# A two-helix minibinder against IscR

The starting design is a 69-residue minibinder made of two helices joined by a short loop. Both helices lie against the target, the HTH-type transcriptional regulator IscR from Alphaproteobacteria. All structures and binding outcomes here are computed predictions, not measurements.

Target sequence: MILGSKGRYAVMAMVEIAMQDNLGLPMSLDKIAIRQNIKLNYLEQIFMKLRKNGLVRSSKGPGGGYILNKNSAEISIASIVEAVEEPIKMVRCDNQPGMGCMPNGKRCVTHDLWDGLSNQIFIYLNSISLQDLSNNAKSL

Starting design: SSSDDDDDDDDDDEEIQEMLDFLEEQMDALPAFHNFLKKNGVDAKKAQKAMKALQAKMEAFMKELRALQ

Predicted structure:
Amino acid sequence: MILGSKGRYAVMAMVEIAMQDNLGLPMSLDKIAIRQNIKLNYLEQIFMKLRKNGLVRSSKGPGGGYILNKNSAEISIASIVEAVEEPIKMVRCDNQPGMGCMPNGKRCVTHDLWDGLSNQIFIYLNSISLQDLSNNAKSL
Amino acid sequence: SSSDDDDDDDDDDEEIQEMLDFLEEQMDALPAFHNFLKKNGVDAKKAQKAMKALQAKMEAFMKELRALQ
Repeated sequence: MILGSKGRYAVMAMVEIAMQDNLGLPMSLDKIAIRQNIKLNYLEQIFMKLRKNGLVRSSKGPGGGYILNKNSAEISIASIVEAVEEPIKMVRCDNQPGMGCMPNGKRCVTHDLWDGLSNQIFIYLNSISLQDLSNNAKSL
Repeated sequence: SSSDDDDDDDDDDEEIQEMLDFLEEQMDALPAFHNFLKKNGVDAKKAQKAMKALQAKMEAFMKELRALQ
């Protein structure tokens, strides 16, 4: 799991969807693109991945757009980021079936460090739900 | 010995440096991501604790990678 601009944009867009879902309305990508200053084509690629991962579904009818496919309390920020960012861990070798860290004779210590980092990124992002963001819960 | 130095270091150091560069990108992205989450009403204490733990892990990882160079 990685921290990148694609994950951040996906979270921004999902918050827009969740806020509209609180009103019972779908949210169009055109509106998100304008409000967040994101190119529509880039946002379309993000939403293809979000839909494939079961986080949103398209809404048919007037206005079109997207709606949540799960309760916002059940959508962690980690799941959003994981859906749109490459699942390339920093580990390039070890614990892949059949290959491991063979290139350059890397010890398992680099793999363990990468796994530890990936887990900490997950813990950080998994500590936050989409509901936390969409309810506009100001610091309490 | 010059032969041992040439054989051991160049490919490993380049791979480790690529890992360090990627990790620096993650360290740079973290504050922007955290500030975005705070701006949208995330519980600051919980998220800040998790963010500080992540920063500490990234720093420890960079330290370990540099020791391998």

Target residues are always identified as such; other residues belong to the binder. On helix 1, Phe22, Gln26 and Ala29 cover target Ile2 and Leu3, while Phe33 reaches a largely nonpolar patch that includes target Ile77, Val81 and Leu125. Helix 2 follows the target helix running through Leu113, Leu117, Ile121 and Tyr124. Both binder helices converge on target Tyr124, which hydrogen-bonds with His34.

Each mutant is built on the best design so far, the incumbent, and compared with it.

## Both helices and the acidic N-terminal stretch

Is the V42T, K57L, F61M mutant predicted to bind the target worse than the starting design?

Result: No, it is predicted to be about equivalent, and the starting design stays. In the loop, Val42 rests on target Ile128 and Leu133, whereas the more polar threonine only grazes target Asp132 and Asn136. On helix 2, Leu57 trades target Gly116 for Leu117 and keeps target Gln120. Met61 meets target Leu113, Trp114 and Leu117 just as phenylalanine does, suggesting that a ring is dispensable there.

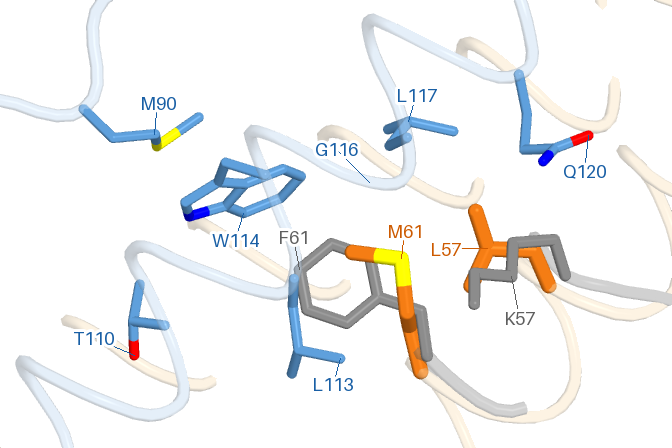
F61M and K57L near target Leu113, Trp114, Leu117 and Gln120, with old side chains gray, new ones orange and target residues blue. Each close-up shows one of several predicted models, with close polar atoms joined by dashes; only those that persist from model to model count as bonds in the text.

Do E15A, L54H and F61L cost anything in predicted binding?

Result: Yes, predicted binding weakens, and the mutant cannot be placed reliably on the target. Glu15, on helix 1, has no steady contact to lose, but Leu54, on helix 2, normally lies against target Gln120, Ile121 and Tyr124. A polar histidine may suit that site poorly, though the mutations are not separated here.

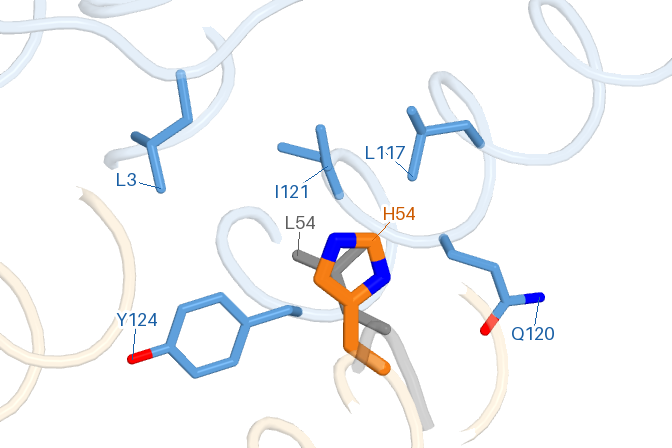
L54H near target Leu117, Gln120, Ile121 and Tyr124.

How should the E15K, F36I, E64D mutant rank against the incumbent in modelled binding?

Result: Level with it, so it is not adopted. Position 15 finds no steady partner with either charge. On helix 1, Ile36 retains target Arg8 and Met12 but loses target Val11, and on helix 2 the shorter Asp64 no longer reaches target Leu113. These contacts appear expendable.

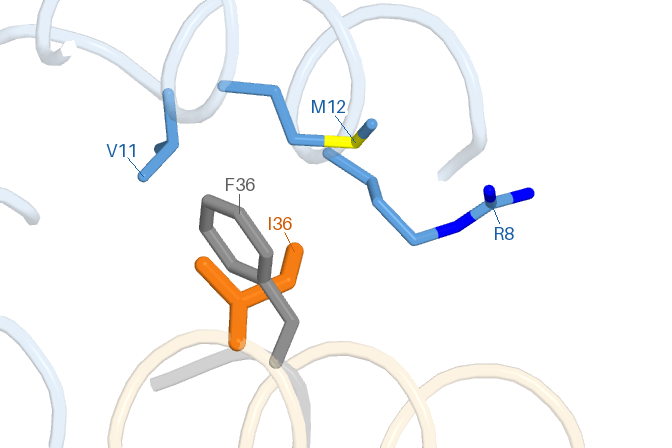
F36I beside target Arg8, Val11 and Met12.

Is predicted binding enhanced by E15V?

Result: No, it is essentially unaltered, and Glu15 stays. Valine settles against target Arg92, where glutamate has no lasting contact. An added contact need not improve a design.

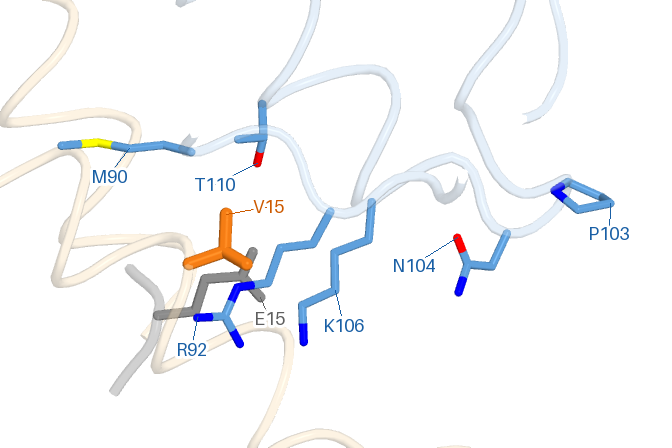
E15V near target Met90, Arg92 and Lys106.

Is any binding penalty expected from D12P?

Result: None, and no bonus either, so Asp12 remains. Its faint contacts with target Asn104 and Lys106 disappear. Proline usually disrupts helices, but may be tolerated this early in helix 1, at the edge of the interface.

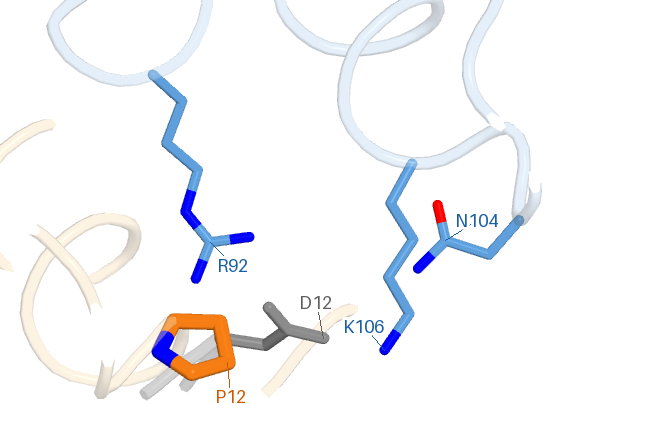
D12P near target Arg92, Asn104 and Lys106.

## The middle of the interface and its margins

Is the L30F mutant predicted to bind worse than the incumbent?

Result: No, it is predicted to bind better and becomes the incumbent. Leu30, on helix 1, touches target Leu3 and Tyr124; phenylalanine keeps both and also reaches target Ile121. The larger ring probably fills this nonpolar space more completely. Other contacts shift too: Phe33 gains target Val11 and Tyr124, while Met19 loses target Trp114.

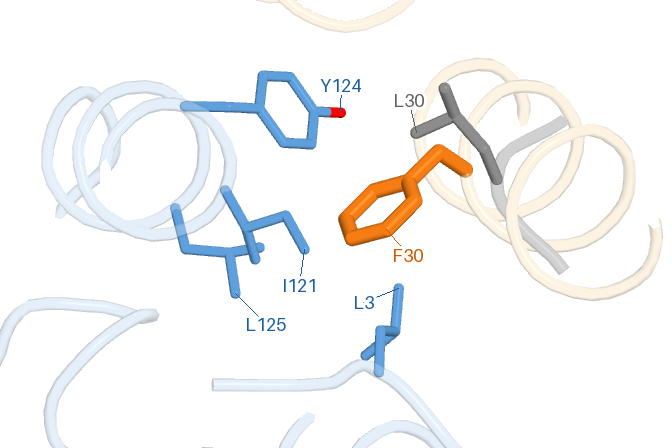
L30F among target Leu3, Ile121, Tyr124 and Leu125.

Does S3P cost anything in computed binding?

Result: No cost; predicted binding holds, and the incumbent is unchanged. Position 3 lies in the N-terminal loop, where neither serine nor proline steadily engages the target.

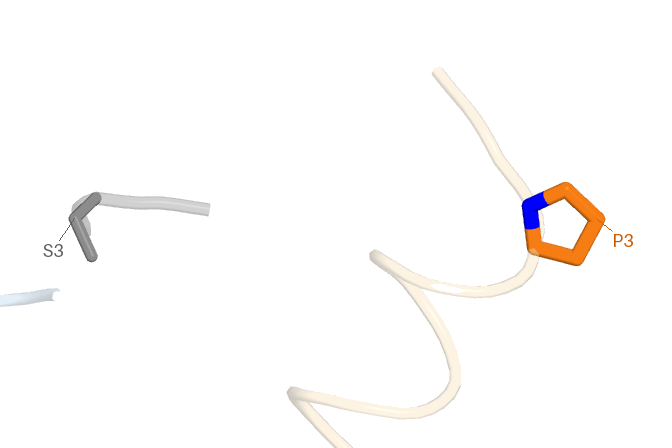
S3P, with the old binder laid onto the new pose and no target residue close enough to draw.

Where does the L23F, K46E, A47L mutant rank in predicted binding?

Result: Below the incumbent, with no dependable bound arrangement. In the incumbent, Leu23 on helix 1 brushes target Trp114 and Leu117. On helix 2, Lys46 skims target Ser127 and Ala47 sits against target Ile128. Added bulk at 23 or 47 could crowd the interface, but the charge reversal at 46 could also contribute.

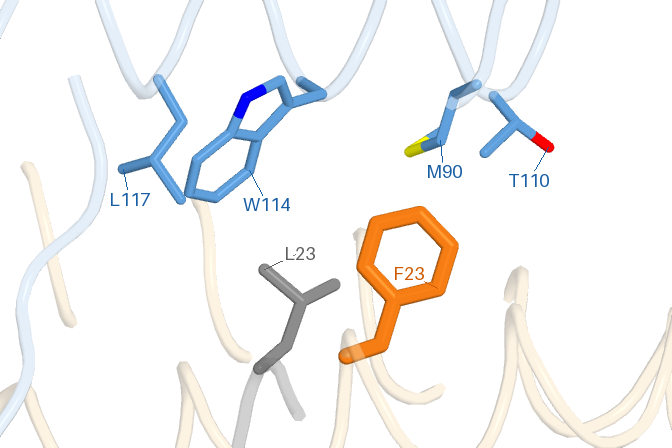
L23F near target Met90, Thr110, Trp114 and Leu117.

Does E64M enhance modelled binding?

Result: No, it is much the same, and Glu64 stays. Methionine keeps the contact with target Leu113 and adds target Val109. A nonpolar side chain matches these neighbours, yet brings no evident benefit this far along helix 2.

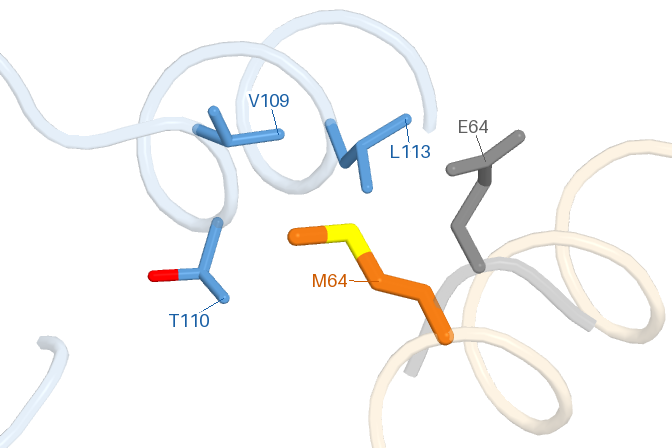
E64M beside target Val109, Thr110 and Leu113.

Is there a predicted binding penalty from F36Y, A44L and A50E?

Result: None; the prediction is a bonus, and all three are carried forward. Tyr36 keeps phenylalanine's contact with target Met12. Early in helix 2, Leu44 just reaches target Asp132, where alanine has no steady partner. Glu50 retains target Tyr124 and adds target Ile123, presumably through its longer side chain. Farther away, Asp12 gains a salt bridge with target Arg107. No single mutation can be credited.

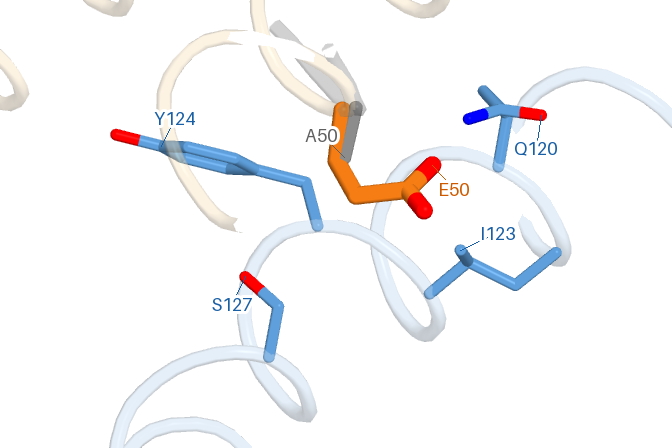
A50E near target Gln120, Ile123, Tyr124 and Ser127.

Is the D13E mutant expected to bind worse than the new incumbent?

Result: No, it is predicted to be equivalent, and Asp13 stays. Neither acidic side chain holds a target contact from this helix 1 position. Leu37 regains target Ile128, a contact lost with the previous mutations, to no apparent advantage.

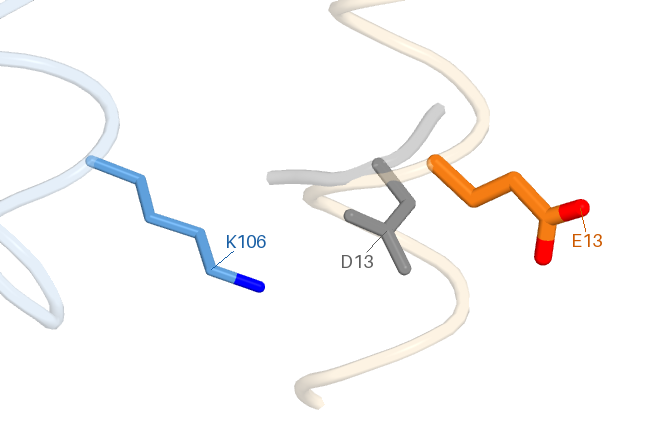
D13E near target Lys106.

## Around target Tyr124

Does L54F cost anything in predicted binding?

Result: Yes, a great deal of predicted binding is lost. Leucine contacts target Gln120, Ile121 and Tyr124, whereas phenylalanine gives up target Tyr124 for Leu117. The rigid ring may be the wrong shape for this site on the target helix. New contacts elsewhere, including a salt bridge from Asp12 to target Lys106, do not compensate.

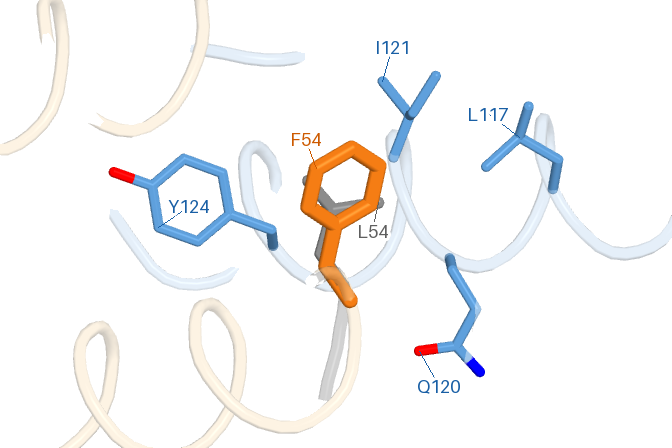
L54F among target Leu117, Gln120, Ile121 and Tyr124.

How should F30G rank against the incumbent in computed binding?

Result: Far below it, and the mutant's placement is uncertain. Glycine removes the ring that spans target Leu3, Ile121 and Tyr124, and it also tends to destabilise helices. Together with L30F, this suggests that position 30 rewards nonpolar bulk.

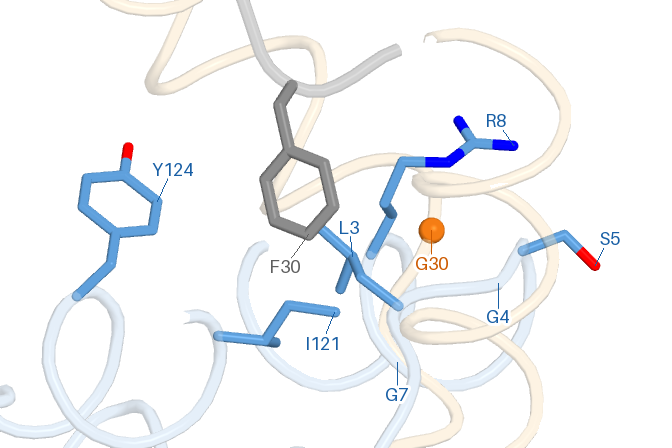
F30G laid onto the earlier design's pose, near target Leu3, Ile121 and Tyr124.

Is predicted binding enhanced by F33R, H34F and Y36M?

Result: No, it is greatly diminished, and no convincing complex emerges. All three lie on helix 1. Arginine brings charge to a site where Phe33 meets mostly hydrophobic target residues, including Leu3, Val11, Ile77 and Leu125. Phe34 cannot make histidine's side-chain hydrogen bond to target Tyr124, and Met36 replaces the ring resting on target Met12. The first two seem the likelier causes, but neither is tested alone.

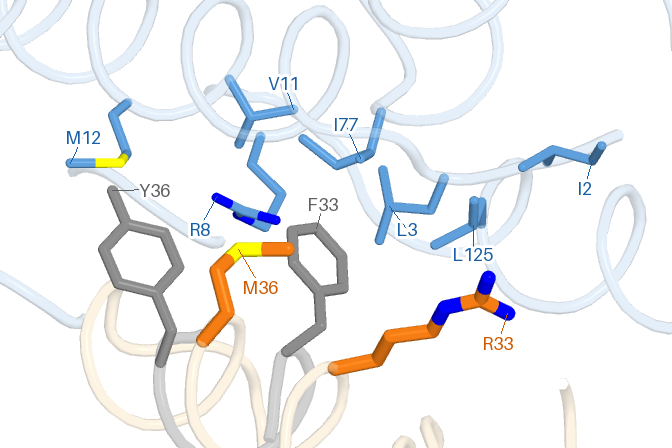
F33R and Y36M near target Leu3, Val11, Met12, Ile77 and Leu125.

Is any binding penalty predicted for M51F?

Result: None; it brings a large predicted bonus and joins the incumbent. From helix 2, both methionine and phenylalanine contact target Tyr124, so the partner alone does not explain the gain. An aromatic ring may fit against the tyrosine better than a flexible chain does. Elsewhere, Gln26 gains target Ile2, Phe30 gains target Leu125 and Tyr36 gains target Leu133, while Phe33 loses target Arg8.

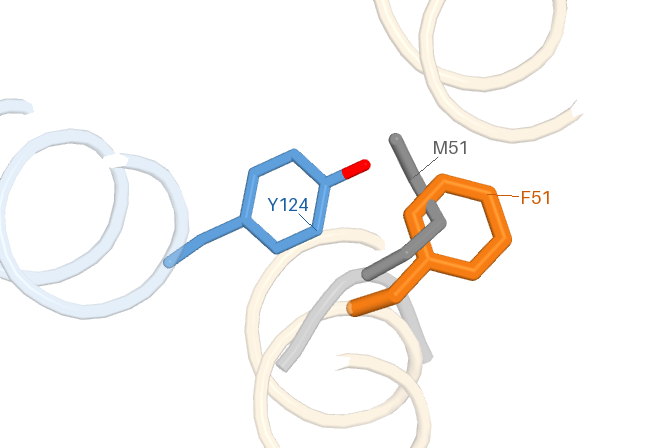
M51F beside target Tyr124.

## The connecting loop and the helical faces

Is the L37V, D43N, F61N mutant predicted to bind worse than the incumbent?

Result: No, it is predicted to bind better, and all three mutations are kept. Val37, late in helix 1, preserves leucine's contacts with target Ile128 and Leu133. In the loop, Asp43 has no steady contact, but Asn43 lightly touches target Asp132, and Val42 gains a backbone-to-backbone hydrogen bond with that residue. Removing a negative charge may ease this approach. Asn61 gives up phenylalanine's contacts with target Trp114 and Leu117, but stays against target Leu113 and hydrogen-bonds to its backbone. Each mutation's share of the gain is unknown.

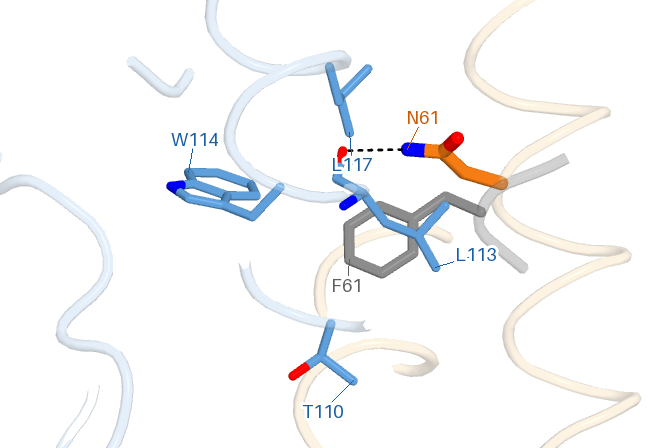
F61N near target Thr110, Leu113, Trp114 and Leu117.

Does D11E cost anything in modelled binding?

Result: No, predicted binding holds, and Asp11 stays. Early in helix 1, aspartate only grazes target Arg92 and Arg107, while the longer glutamate forms a salt bridge with target Arg107. That arginine already pairs with Asp12 and Glu15 in the incumbent, so another acid may add little.

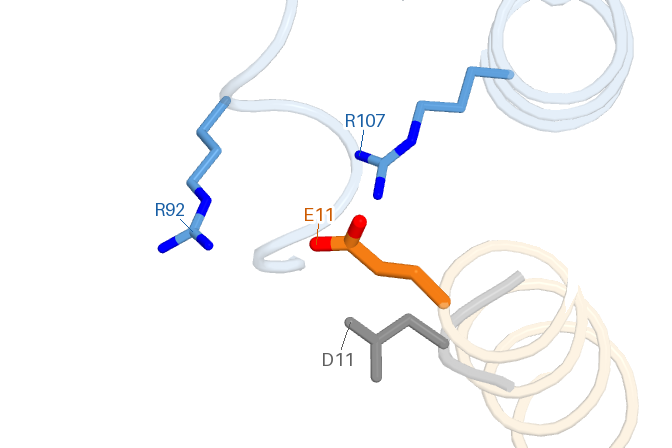
D11E near target Arg92 and Arg107.

Where should the M19P, F22N, L54F mutant rank in predicted binding?

Result: Far below the incumbent, with no trustworthy bound position. On helix 1, Met19 normally lies against target Met90 and Trp114, and Phe22 against target Ile2, Ile88 and Trp114. Proline may distort the helix, and asparagine offers little nonpolar surface. Since L54F alone is very damaging in an earlier incumbent, the cost of the other two cannot be judged.

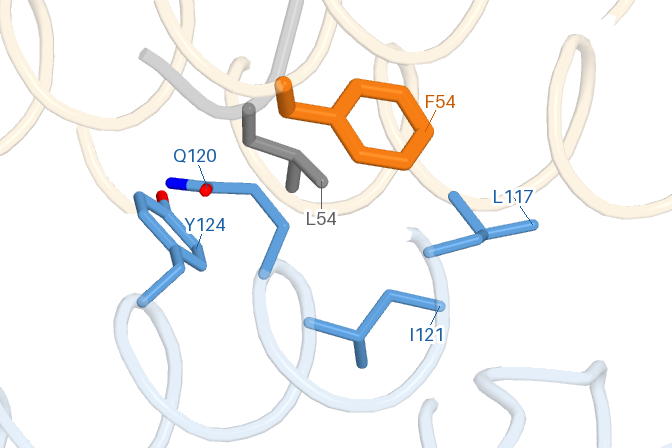
L54F near target Leu117, Gln120, Ile121 and Tyr124.

Is computed binding enhanced by L54I?

Result: No, it is sharply diminished, and Leu54 stays. Isoleucine touches target Gln120, Ile121 and Tyr124 just as leucine does, so these partners do not explain the drop. Elsewhere, despite some new contacts, Asp12 loses its salt bridge to target Arg107, Phe30 loses target Leu125, and His34 loses its packing against target Tyr124. Branching closer to the backbone may shift how the binder sits. Like L54F, this points to a site that is sensitive to shape.

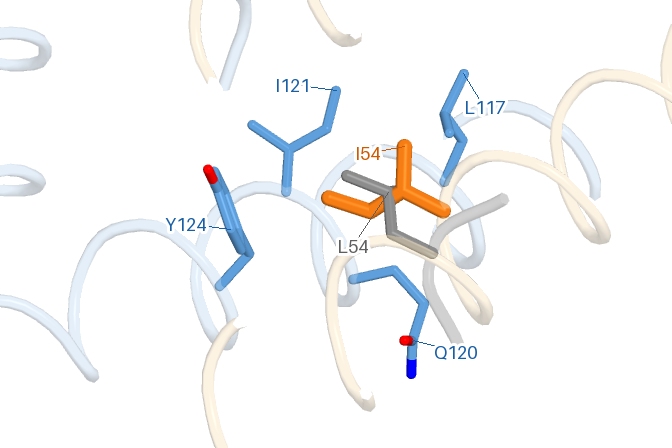
L54I among target Leu117, Gln120, Ile121 and Tyr124.

## The whole interface

The best design is the incumbent established by L37V, D43N and F61N, which also carries L30F, F36Y, A44L, A50E and M51F. It is predicted to bind far better than the starting design, and its interface is modelled with confidence.

Final design: SSSDDDDDDDDDDEEIQEMLDFLEEQMDAFPAFHNYVKKNGVNLKKAQKEFKALQAKMEANMKELRALQ

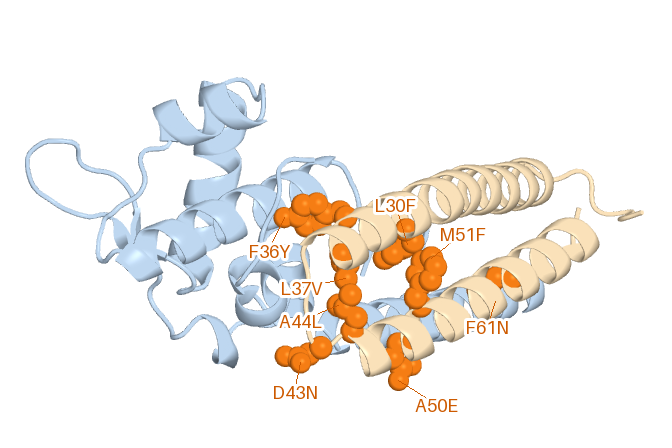
The whole final complex, with the target pale blue, the binder pale orange and side chains that differ from the start as orange spheres.

The predictions favor a closely fitted hydrophobic core around target Tyr124 and the neighbouring target residues Leu3, Ile121 and Leu125. The clearest preferences, each supported by single mutations, are phenylalanine at binder positions 30 and 51 and leucine at 54. A nonpolar ring at 33 and a hydrogen-bonding histidine at 34 also appear worth keeping, though they are only changed together.

Around this core, the favored design sets nonpolar Met19 and Phe22 against target Trp114, Tyr36 against target Met12, and Val37 against target Ile128 and Leu133. It accommodates polar side chains too, with neutral Asn43 near target Asp132, Glu50 along target Ile123 and Asn61 at the backbone of target Leu113. Support for all of these comes from combined mutations. Single changes in the N-terminal stretch or at position 64 make little predicted difference, even when they add contacts.

The predictions argue against removing the side chain at 30 or replacing Leu54, even with its isomer isoleucine. More tentatively, they disfavor charge at 33, extra bulk at 23 or 47, and proline at 19 or a small polar residue at 22.